Scientist: The target is the uncharacterized protein MJ0572 from Methanocaldococcus jannaschii.

Target sequence: MDENIKKAEYYYKKGVEVGNKGDVEKALEYFNKAIELNPFYRDAWFNKALALRILGRYEEARECFFRGLAVEKHLTHKKYNSDDEK

Starting nanobody, numbered sequentially rather than by an antibody scheme: QWQLVESGGGLVQAGGSLRLSCTASGFTISDFLVGWYRQTAGNEREWVAFIFDDGDTIYADSVEGRFTISRDNAKNTVYLQMNSLKPEDTAVYYCAALRGSRNRFNIKFYWGQGTPVTVSS

Predicted structure:
């Protein structure tokens, strides 16, 4: 269980890295891998939605954002969340 | 300095209506995924409604059909129209903007300070 969460974090971070460099399709693949390993990874769902929006896949993005919001109700999951910018 | 300021909360009887406003300053609200959360004492914040940059909307099951989220880009403001209010809608309502500029995958939430809503029976 912890090993899958650590692997999901690895793929999430890879997705952020490549996506910030402009390779949004590769980022989407990494976010998918993160979600496969941890379906309750809120930020991976939100970043998948962002990637899909950049790629013009708006209906899929909406569903992914909804899935990320639904995950917020599961308090037992590790937080990979957005901190306030400071 | 980026700010979200909520207004429009207050005391209302069950069955009544309120409209909440969330005005952004320092950034363009239509560039963000913007929504409303609410929080009762002793509980975590729960999402209520979100509006996307293309105007599409989603609602929590508990409010769908009663609440409507909308956006006025000229006023840099997002609204929550709350109809058919119930005592269980009593909460502090927070506006939230999800920071997600294009090509930036560092997720951040920006929060207002909240506007209290009390629904009496």
């Amino acid at each position: 269980m912890d090993e899958n969460i650590k692997k999901a974090e690895y793929y999430y971070k890879k997705g952020v890295e490549v996506g910030n460099k402009g390779d949004v399709e590769k980022a989407l693949e990494y976010f998918n891998k993160a979600i496969e390993l941890n379906p309750f990874y809120r930020d991976a769902w939100f970043n998948k939605a962002l990637a899909l929006r950049i790629l013009g896949r708006y209906e899929e993005a909406r569903e992914c954002f909804f899935r990320g919001l639904a995950v917020e109700k599961h308090l037992t999951h590790k937080k990979y969340n957005s901190d306030d910018e400071k | 300095q980026w700010q979200l300021v909520e207004s429009g909360g207050g005391l209302v009887q069950a069955g009544g209506s309120l409209r909440l406003s969330c005005t952004a300053s320092g950034f363009t609200i239509s560039d963000f995924l913007v929504g409303w959360y609410r929080q009762t004492a002793g509980n975590e914040r729960e999402w209520v409604a979100f509006i996307f940059d293309d105007g599409d909307t989603i609602y929590a099951d508990s409010v769908e059909g009663r609440f409507t989220i909308s956006r006025d880009n000229a006023k840099n403001t997002v609204y929550l129209q709350m109809n058919s209010l119930k005592p269980e809608d009593t909460a502090v309502y927070y506006c939230a903007a999800l920071r997600g500029s294009r090509n930036r995958f560092n997720i951040k939430f920006y929060w207002g300070q909240g506007t209290p809503v009390t629904v009496s029976s």

Colleague: All structures and binding effects here are computed, and it would take experiments to confirm them.

Scientist: What happens with G100F and N103G in the binder's CDR3?

Colleague: They are predicted to improve binding. G100 only grazes the target's L50, whereas F100 rests against its A49, L50 and R53. Binder position 103 makes faint contact before and after. The added ring plausibly covers exposed nonpolar surface, though the pair shares the credit. Both substitutions carry forward.

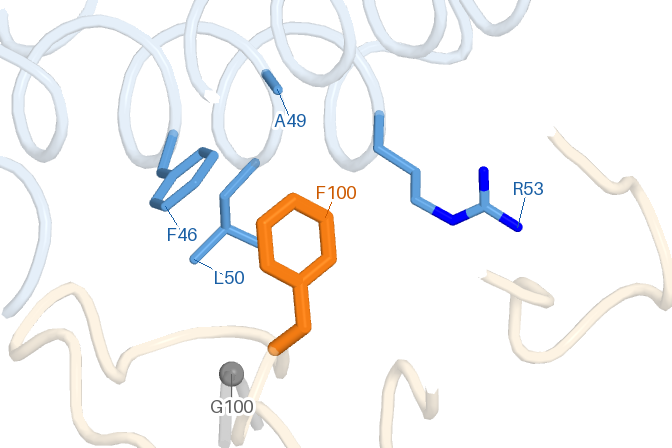
G100F beside target F46, A49, L50 and R53, with the old side chain gray, the new one orange and target residues blue. In every panel, a dashed line is a polar contact in that particular model; some don't hold up in repeat predictions, and the text doesn't count them.

Scientist: Building on that, what about S101W and F105Y?

Colleague: This mutant is predicted to impair binding, and is dropped. Binder F105 sits in a largely nonpolar target pocket that includes V16, F31, L50, A51 and I54. Tyrosine stays there but loses target V24 and I54, perhaps because its hydroxyl is awkward to accommodate. W101, like the serine, just brushes target L50.

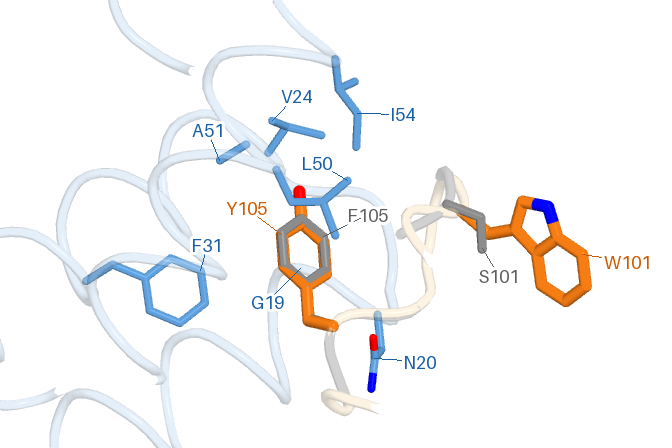
F105Y and S101W with target G19, N20, V24, F31, L50, A51 and I54.

Scientist: And L98W, G103H and N106Y together?

Colleague: Impaired binding is predicted, so none stays. W98 adds target F46 to leucine's contact with F65, and H103 remains peripheral. Y106 trades a hydrogen bond to target N20 for contacts with V16, E85 and K86. Binder R99 and R104 also end up near target K86, where like charges may repel.

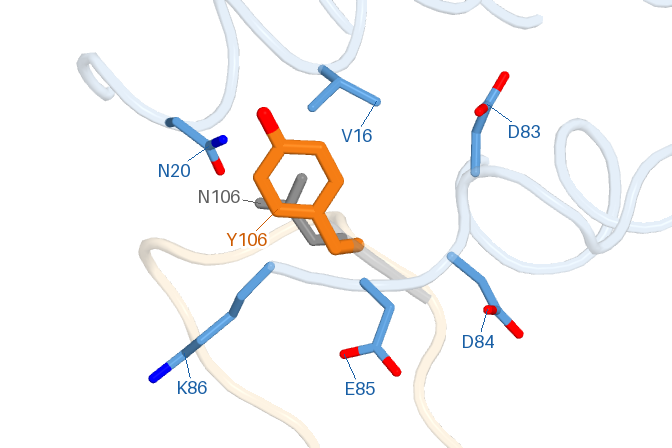
N106Y among target V16, N20 and D83 through K86.

Scientist: How about F52E and Y59L in CDR2, with F105Y?

Colleague: They are predicted to impair binding severely and are discarded. The modelled placement is too uncertain to describe new contacts. F52 had leaned on target R62 and F65, and Y59 had skimmed target F66. A charge beside that aromatic surface could be costly, but that is conjecture.

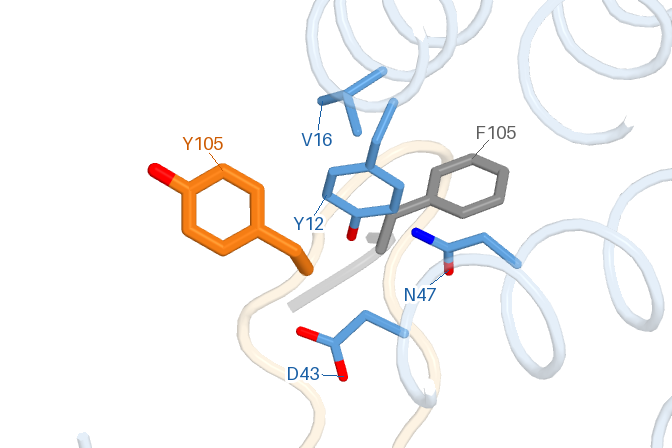
F105Y near target Y12, V16, D43 and N47, with the old binder laid onto the new pose.

Scientist: What do F52L and S101Y do?

Colleague: Predicted binding is essentially unchanged, and neither is adopted. L52 keeps target F65 while letting go of R62, suggesting that a smaller hydrophobic side chain can serve here. Despite its size, Y101 only grazes target L50.

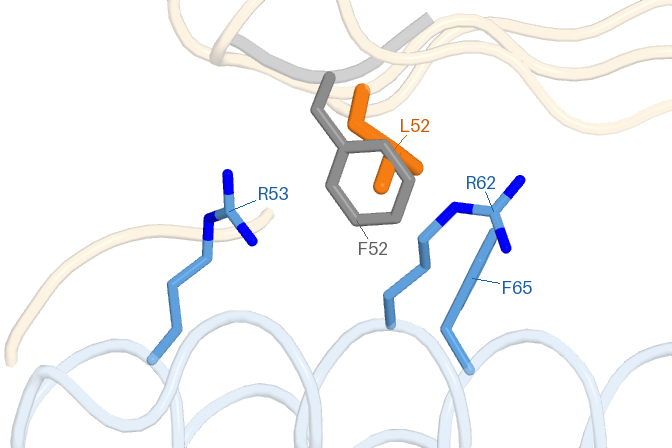
F52L beside target R53, R62 and F65.

Scientist: Suppose the substitutions are F52W and F105L.

Colleague: Binding is predicted to hold about level, so the best design so far stands. L105 reaches less of the pocket and loses the backbone hydrogen bond to target N47. W52 keeps target F65 and exchanges R62 for L50 and R53. A gain at one site may offset a loss at the other.

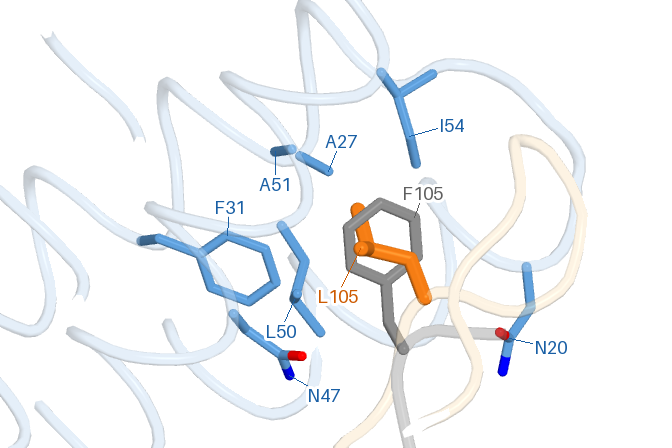
F105L amid target N20, A27, F31, N47, L50, A51 and I54.

Scientist: What about I58L with S101V?

Colleague: That pair is predicted to improve binding, and both carry forward. In CDR2, L58 retains target R62 and F65 and adds F66, so leucine's different branching may fit this aromatic patch better. V101 stays marginal beside target L50, though its contribution cannot be separated. Binder F52 also gains contact with target R53.

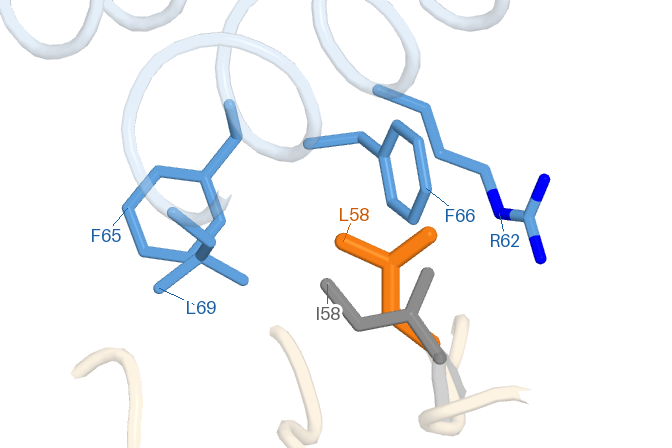
I58L against target R62, F65, F66 and L69.

Scientist: From there, how do L33V, I107A and K108N fare?

Colleague: Little change in binding is predicted, and the mutant is set aside. In CDR1, V33 preserves leucine's contact with target F65. A107 gives up target F46 and N47 but keeps D43 and gains a backbone hydrogen bond to R42, which may compensate. Binder position 108 hardly engages either way.

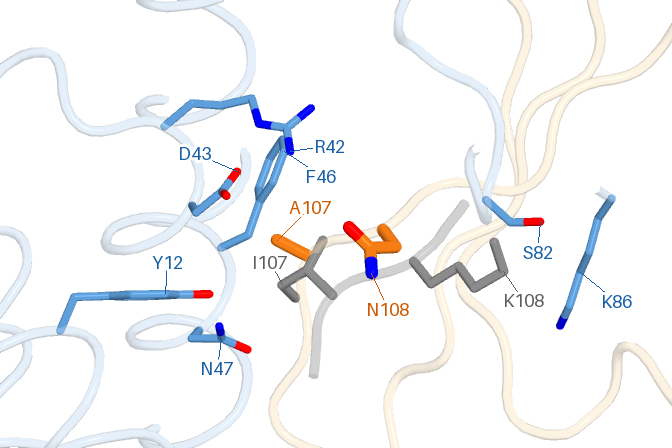
I107A and K108N with target Y12, R42, D43, F46, N47, S82 and K86.

Scientist: And F100M with I107T?

Colleague: These are predicted to impair binding, so neither is kept. M100 holds target L50 and R53 but lacks the ring's contacts with A49 and F65. T107 hydrogen-bonds to target D43, while binder F105 and N106 lose their bonds to target N47 and N20, respectively. The new polar contact apparently cannot repay those losses.

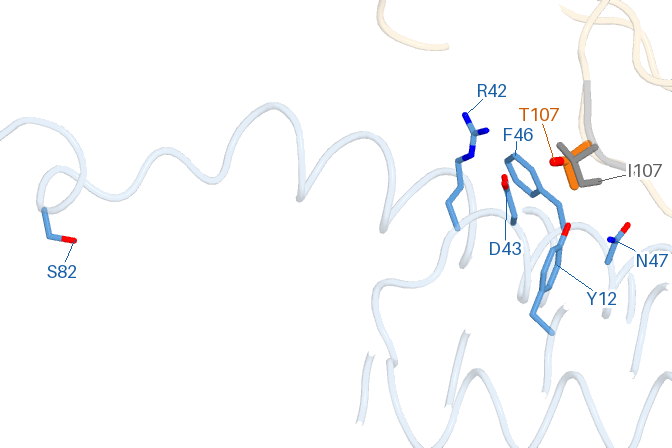
I107T near target Y12, R42, D43, F46, N47 and S82.

Scientist: What comes of L58W and R104W?

Colleague: A large impairment of binding is predicted, and both are dropped. W58 retains only F66 of leucine's target partners, and neighboring binder T57 loses its backbone hydrogen bond to target R62. Tryptophan may be too bulky for CDR2 to sit closely. W104, like the arginine, makes only glancing contacts.

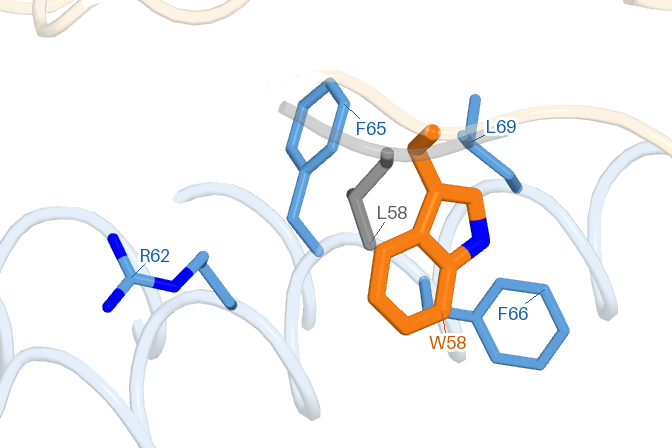
L58W beside target R62, F65, F66 and L69.

Scientist: How about F32Y, L33V and R104H?

Colleague: They are predicted to improve binding slightly, and all three carry forward. H104 forms a backbone hydrogen bond with target N20, which the arginine merely brushed. V33 keeps target F65, and binder position 32 has no lasting contact with either ring. The new bond might explain the gain, but no substitution is isolated.

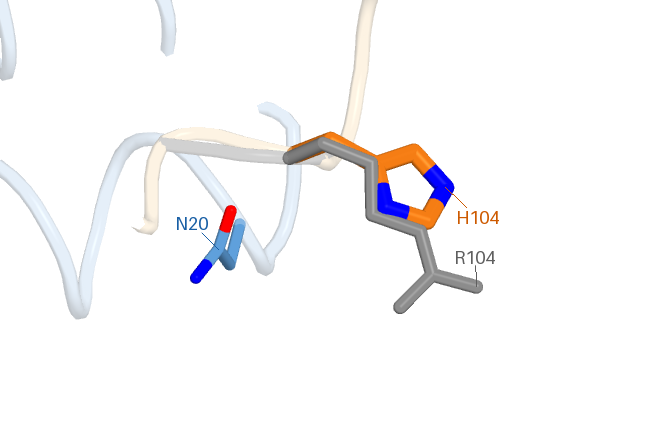
R104H next to target N20.

Scientist: On that background, what do V33Q and D56W do?

Colleague: They are predicted to impair binding greatly and are not retained. Polar Q33 abandons the hydrophobic contact with target F65. W56 lies against target R62 but cannot replace aspartate's salt bridge. Binder D54 also loses its bridge to target R53, and binder T57 its bond to target R62, suggesting a wider loosening of CDR2.

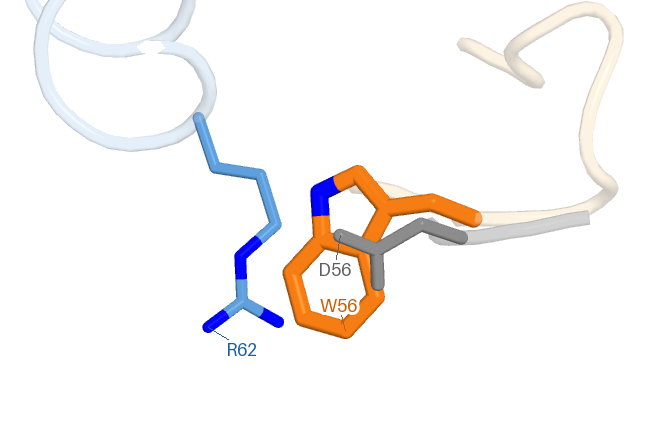
D56W next to target R62.

Scientist: And F52Y with T57E?

Colleague: The prediction is impaired binding, so the best design so far stays. Y52 keeps target R53 but loses F65, possibly because the hydroxyl shifts the ring. E57 preserves the backbone hydrogen bond to target R62, so its contacts reveal no penalty.

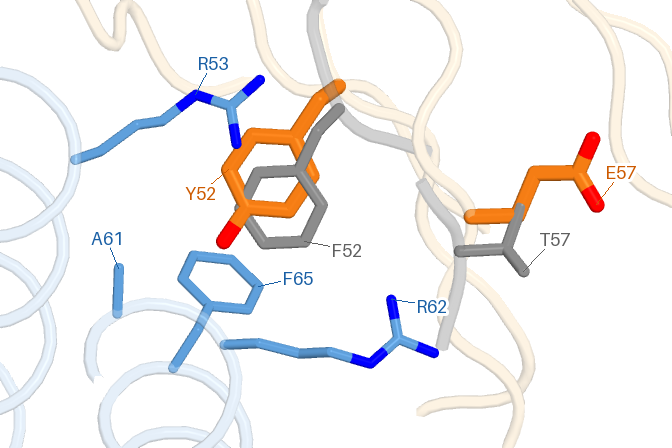
F52Y and T57E with target R53, A61, R62 and F65.

Scientist: What about G103L, F105I and K108Q?

Colleague: Binding is predicted to be strongly impaired, and the mutant is discarded. I105 loses target V16 and L50 and the backbone hydrogen bond to N47, so it may fill the pocket less well than a flat ring. L103 loses glycine's faint contact with target N20 and could constrain the loop. Q108, like lysine, has no stable partner.

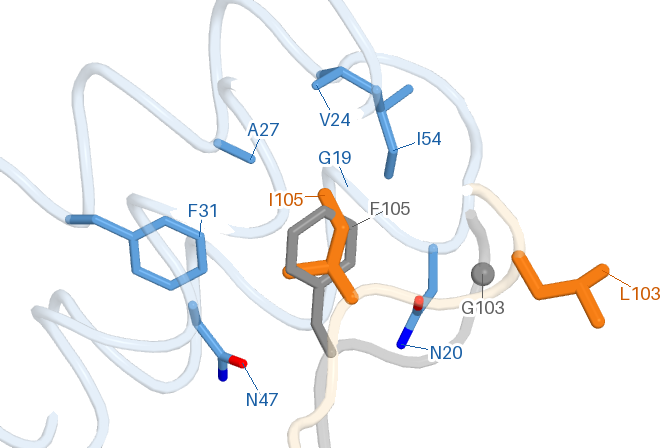
F105I and G103L with target G19, N20, V24, A27, F31, N47 and I54.

Scientist: How does a mutant with H104S and N106I compare?

Colleague: It is predicted to impair binding sharply and is dropped. Both original residues hydrogen-bond to target N20, and neither replacement does. Isoleucine's side chain has no polar group to offer. Binder F105 also stops resting against N20, so the loop may be losing an anchor.

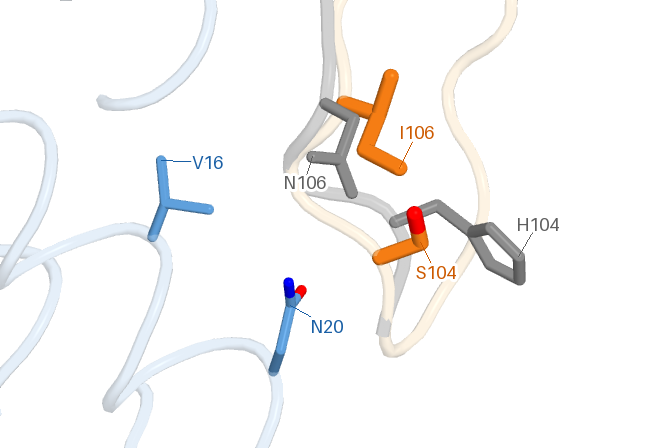
H104S and N106I beside target V16 and N20.

Scientist: And H104F with I107S?

Colleague: No appreciable change in binding is predicted, and neither is adopted. F104 keeps the backbone hydrogen bond to target N20, which evidently does not require histidine. S107 leaves target D43, F46 and N47. New polar contacts, including a salt bridge from binder E44 to target K86, may compensate.

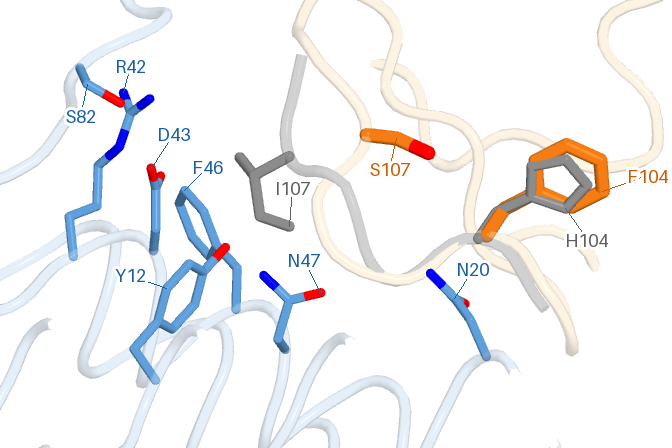
I107S and H104F with target Y12, N20, R42, D43, F46, N47 and S82.

Scientist: What happens with H104L and N106Y?

Colleague: Together they are predicted to impair binding, so both are left out. L104 maintains the backbone bond to target N20, but Y106 leaves N20 to bond with the backbone of target K86. Binder F105 also loses its bond to target N47. The bulky tyrosine may be repositioning the loop.

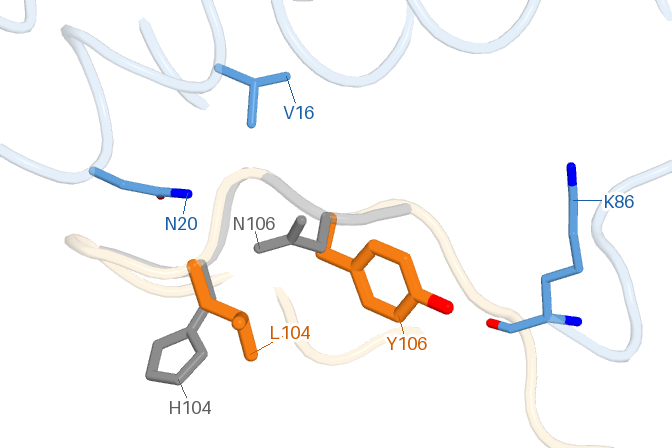
N106Y and H104L near target V16, N20 and K86.

Scientist: What about N106D and K108N?

Colleague: Predicted binding stays much the same, and the best design so far is retained. D106 loses the hydrogen bond to target N20 but remains nearby, suggesting that this bond is dispensable when the replacement is small and polar. Binder position 108 still lacks a steady partner.

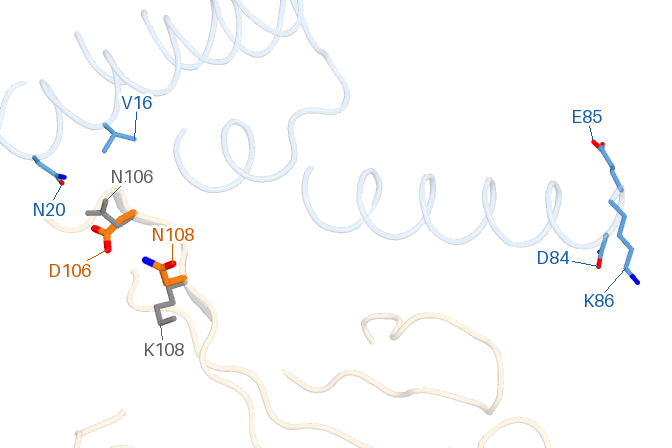
N106D and K108N with target V16, N20, D84, E85 and K86.

Scientist: And F100M, I107T and K108N combined?

Colleague: This mutant is predicted to impair binding substantially. M100 loses target A49, and T107 trades contact with target N47 for a hydrogen bond to D43. Farther away, binder F52 and D54 disengage from target R53. N108 has no stable contact, so its local interactions do not explain why the setback exceeds that of F100M and I107T alone.

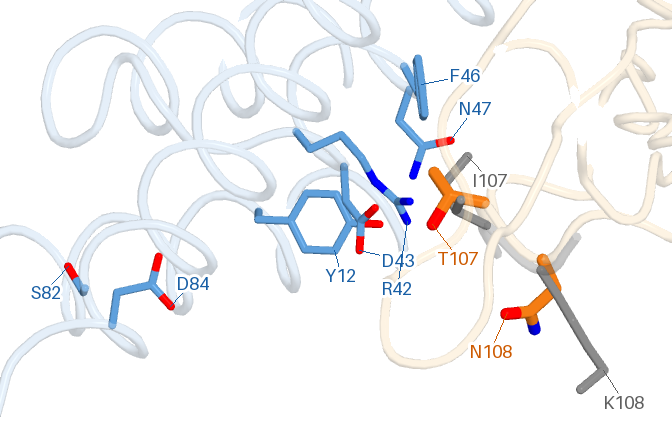
I107T and K108N near target Y12, R42, D43, F46, N47, S82 and D84.

Scientist: Which design is best overall?

Colleague: The one carrying F32Y, L33V, I58L, G100F, S101V, N103G and R104H. It is predicted to bind far better than the starting nanobody, and its interface is modelled with confidence.

Final sequence: QWQLVESGGGLVQAGGSLRLSCTASGFTISDYVVGWYRQTAGNEREWVAFIFDDGDTLYADSVEGRFTISRDNAKNTVYLQMNSLKPEDTAVYYCAALRFVRGHFNIKFYWGQGTPVTVSS

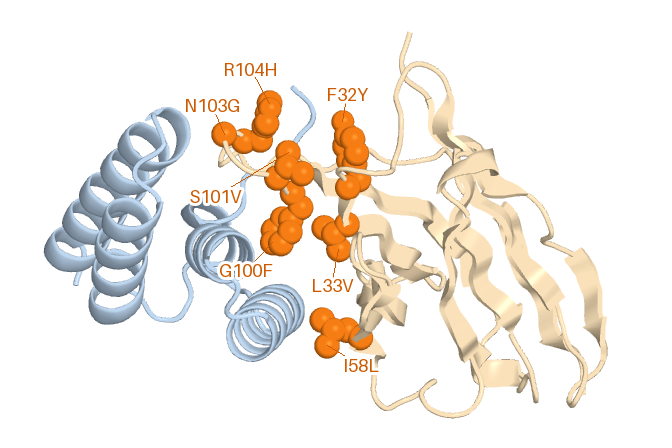
The final complex, with the target pale blue, the binder pale orange and side chains that differ from the start as orange spheres.

Scientist: So what does this target want from a binder?

Colleague: The predictions favor well-fitted hydrophobic side chains bordered by polar contacts, though grouped substitutions make each preference an inference. In CDR3, they favor F105 in the pocket around target F31 and A51, and F100 across target A49, L50, R53 and F65. Binder I107 and F109 cover target F46, although position 107 can be smaller in some combinations. Near target N20, they favor a backbone hydrogen bond from binder position 104 and a small polar residue at 106.

The target's F65, F66 and L69 patch suits binder V33, W47, F50, F52 and L58, with framework Y37 hydrogen-bonding to target E72. Acidic side chains suit the target's arginines: binder D53 and D54 pair with R53, and binder D56 with R62.

In the combinations tried, the predictions disfavor binders with tyrosine or isoleucine at 105, methionine at 100 with threonine at 107, bulky residues at 103 or 106, glutamate or tyrosine at 52, tryptophan at 58, or glutamine at 33 with tryptophan at 56.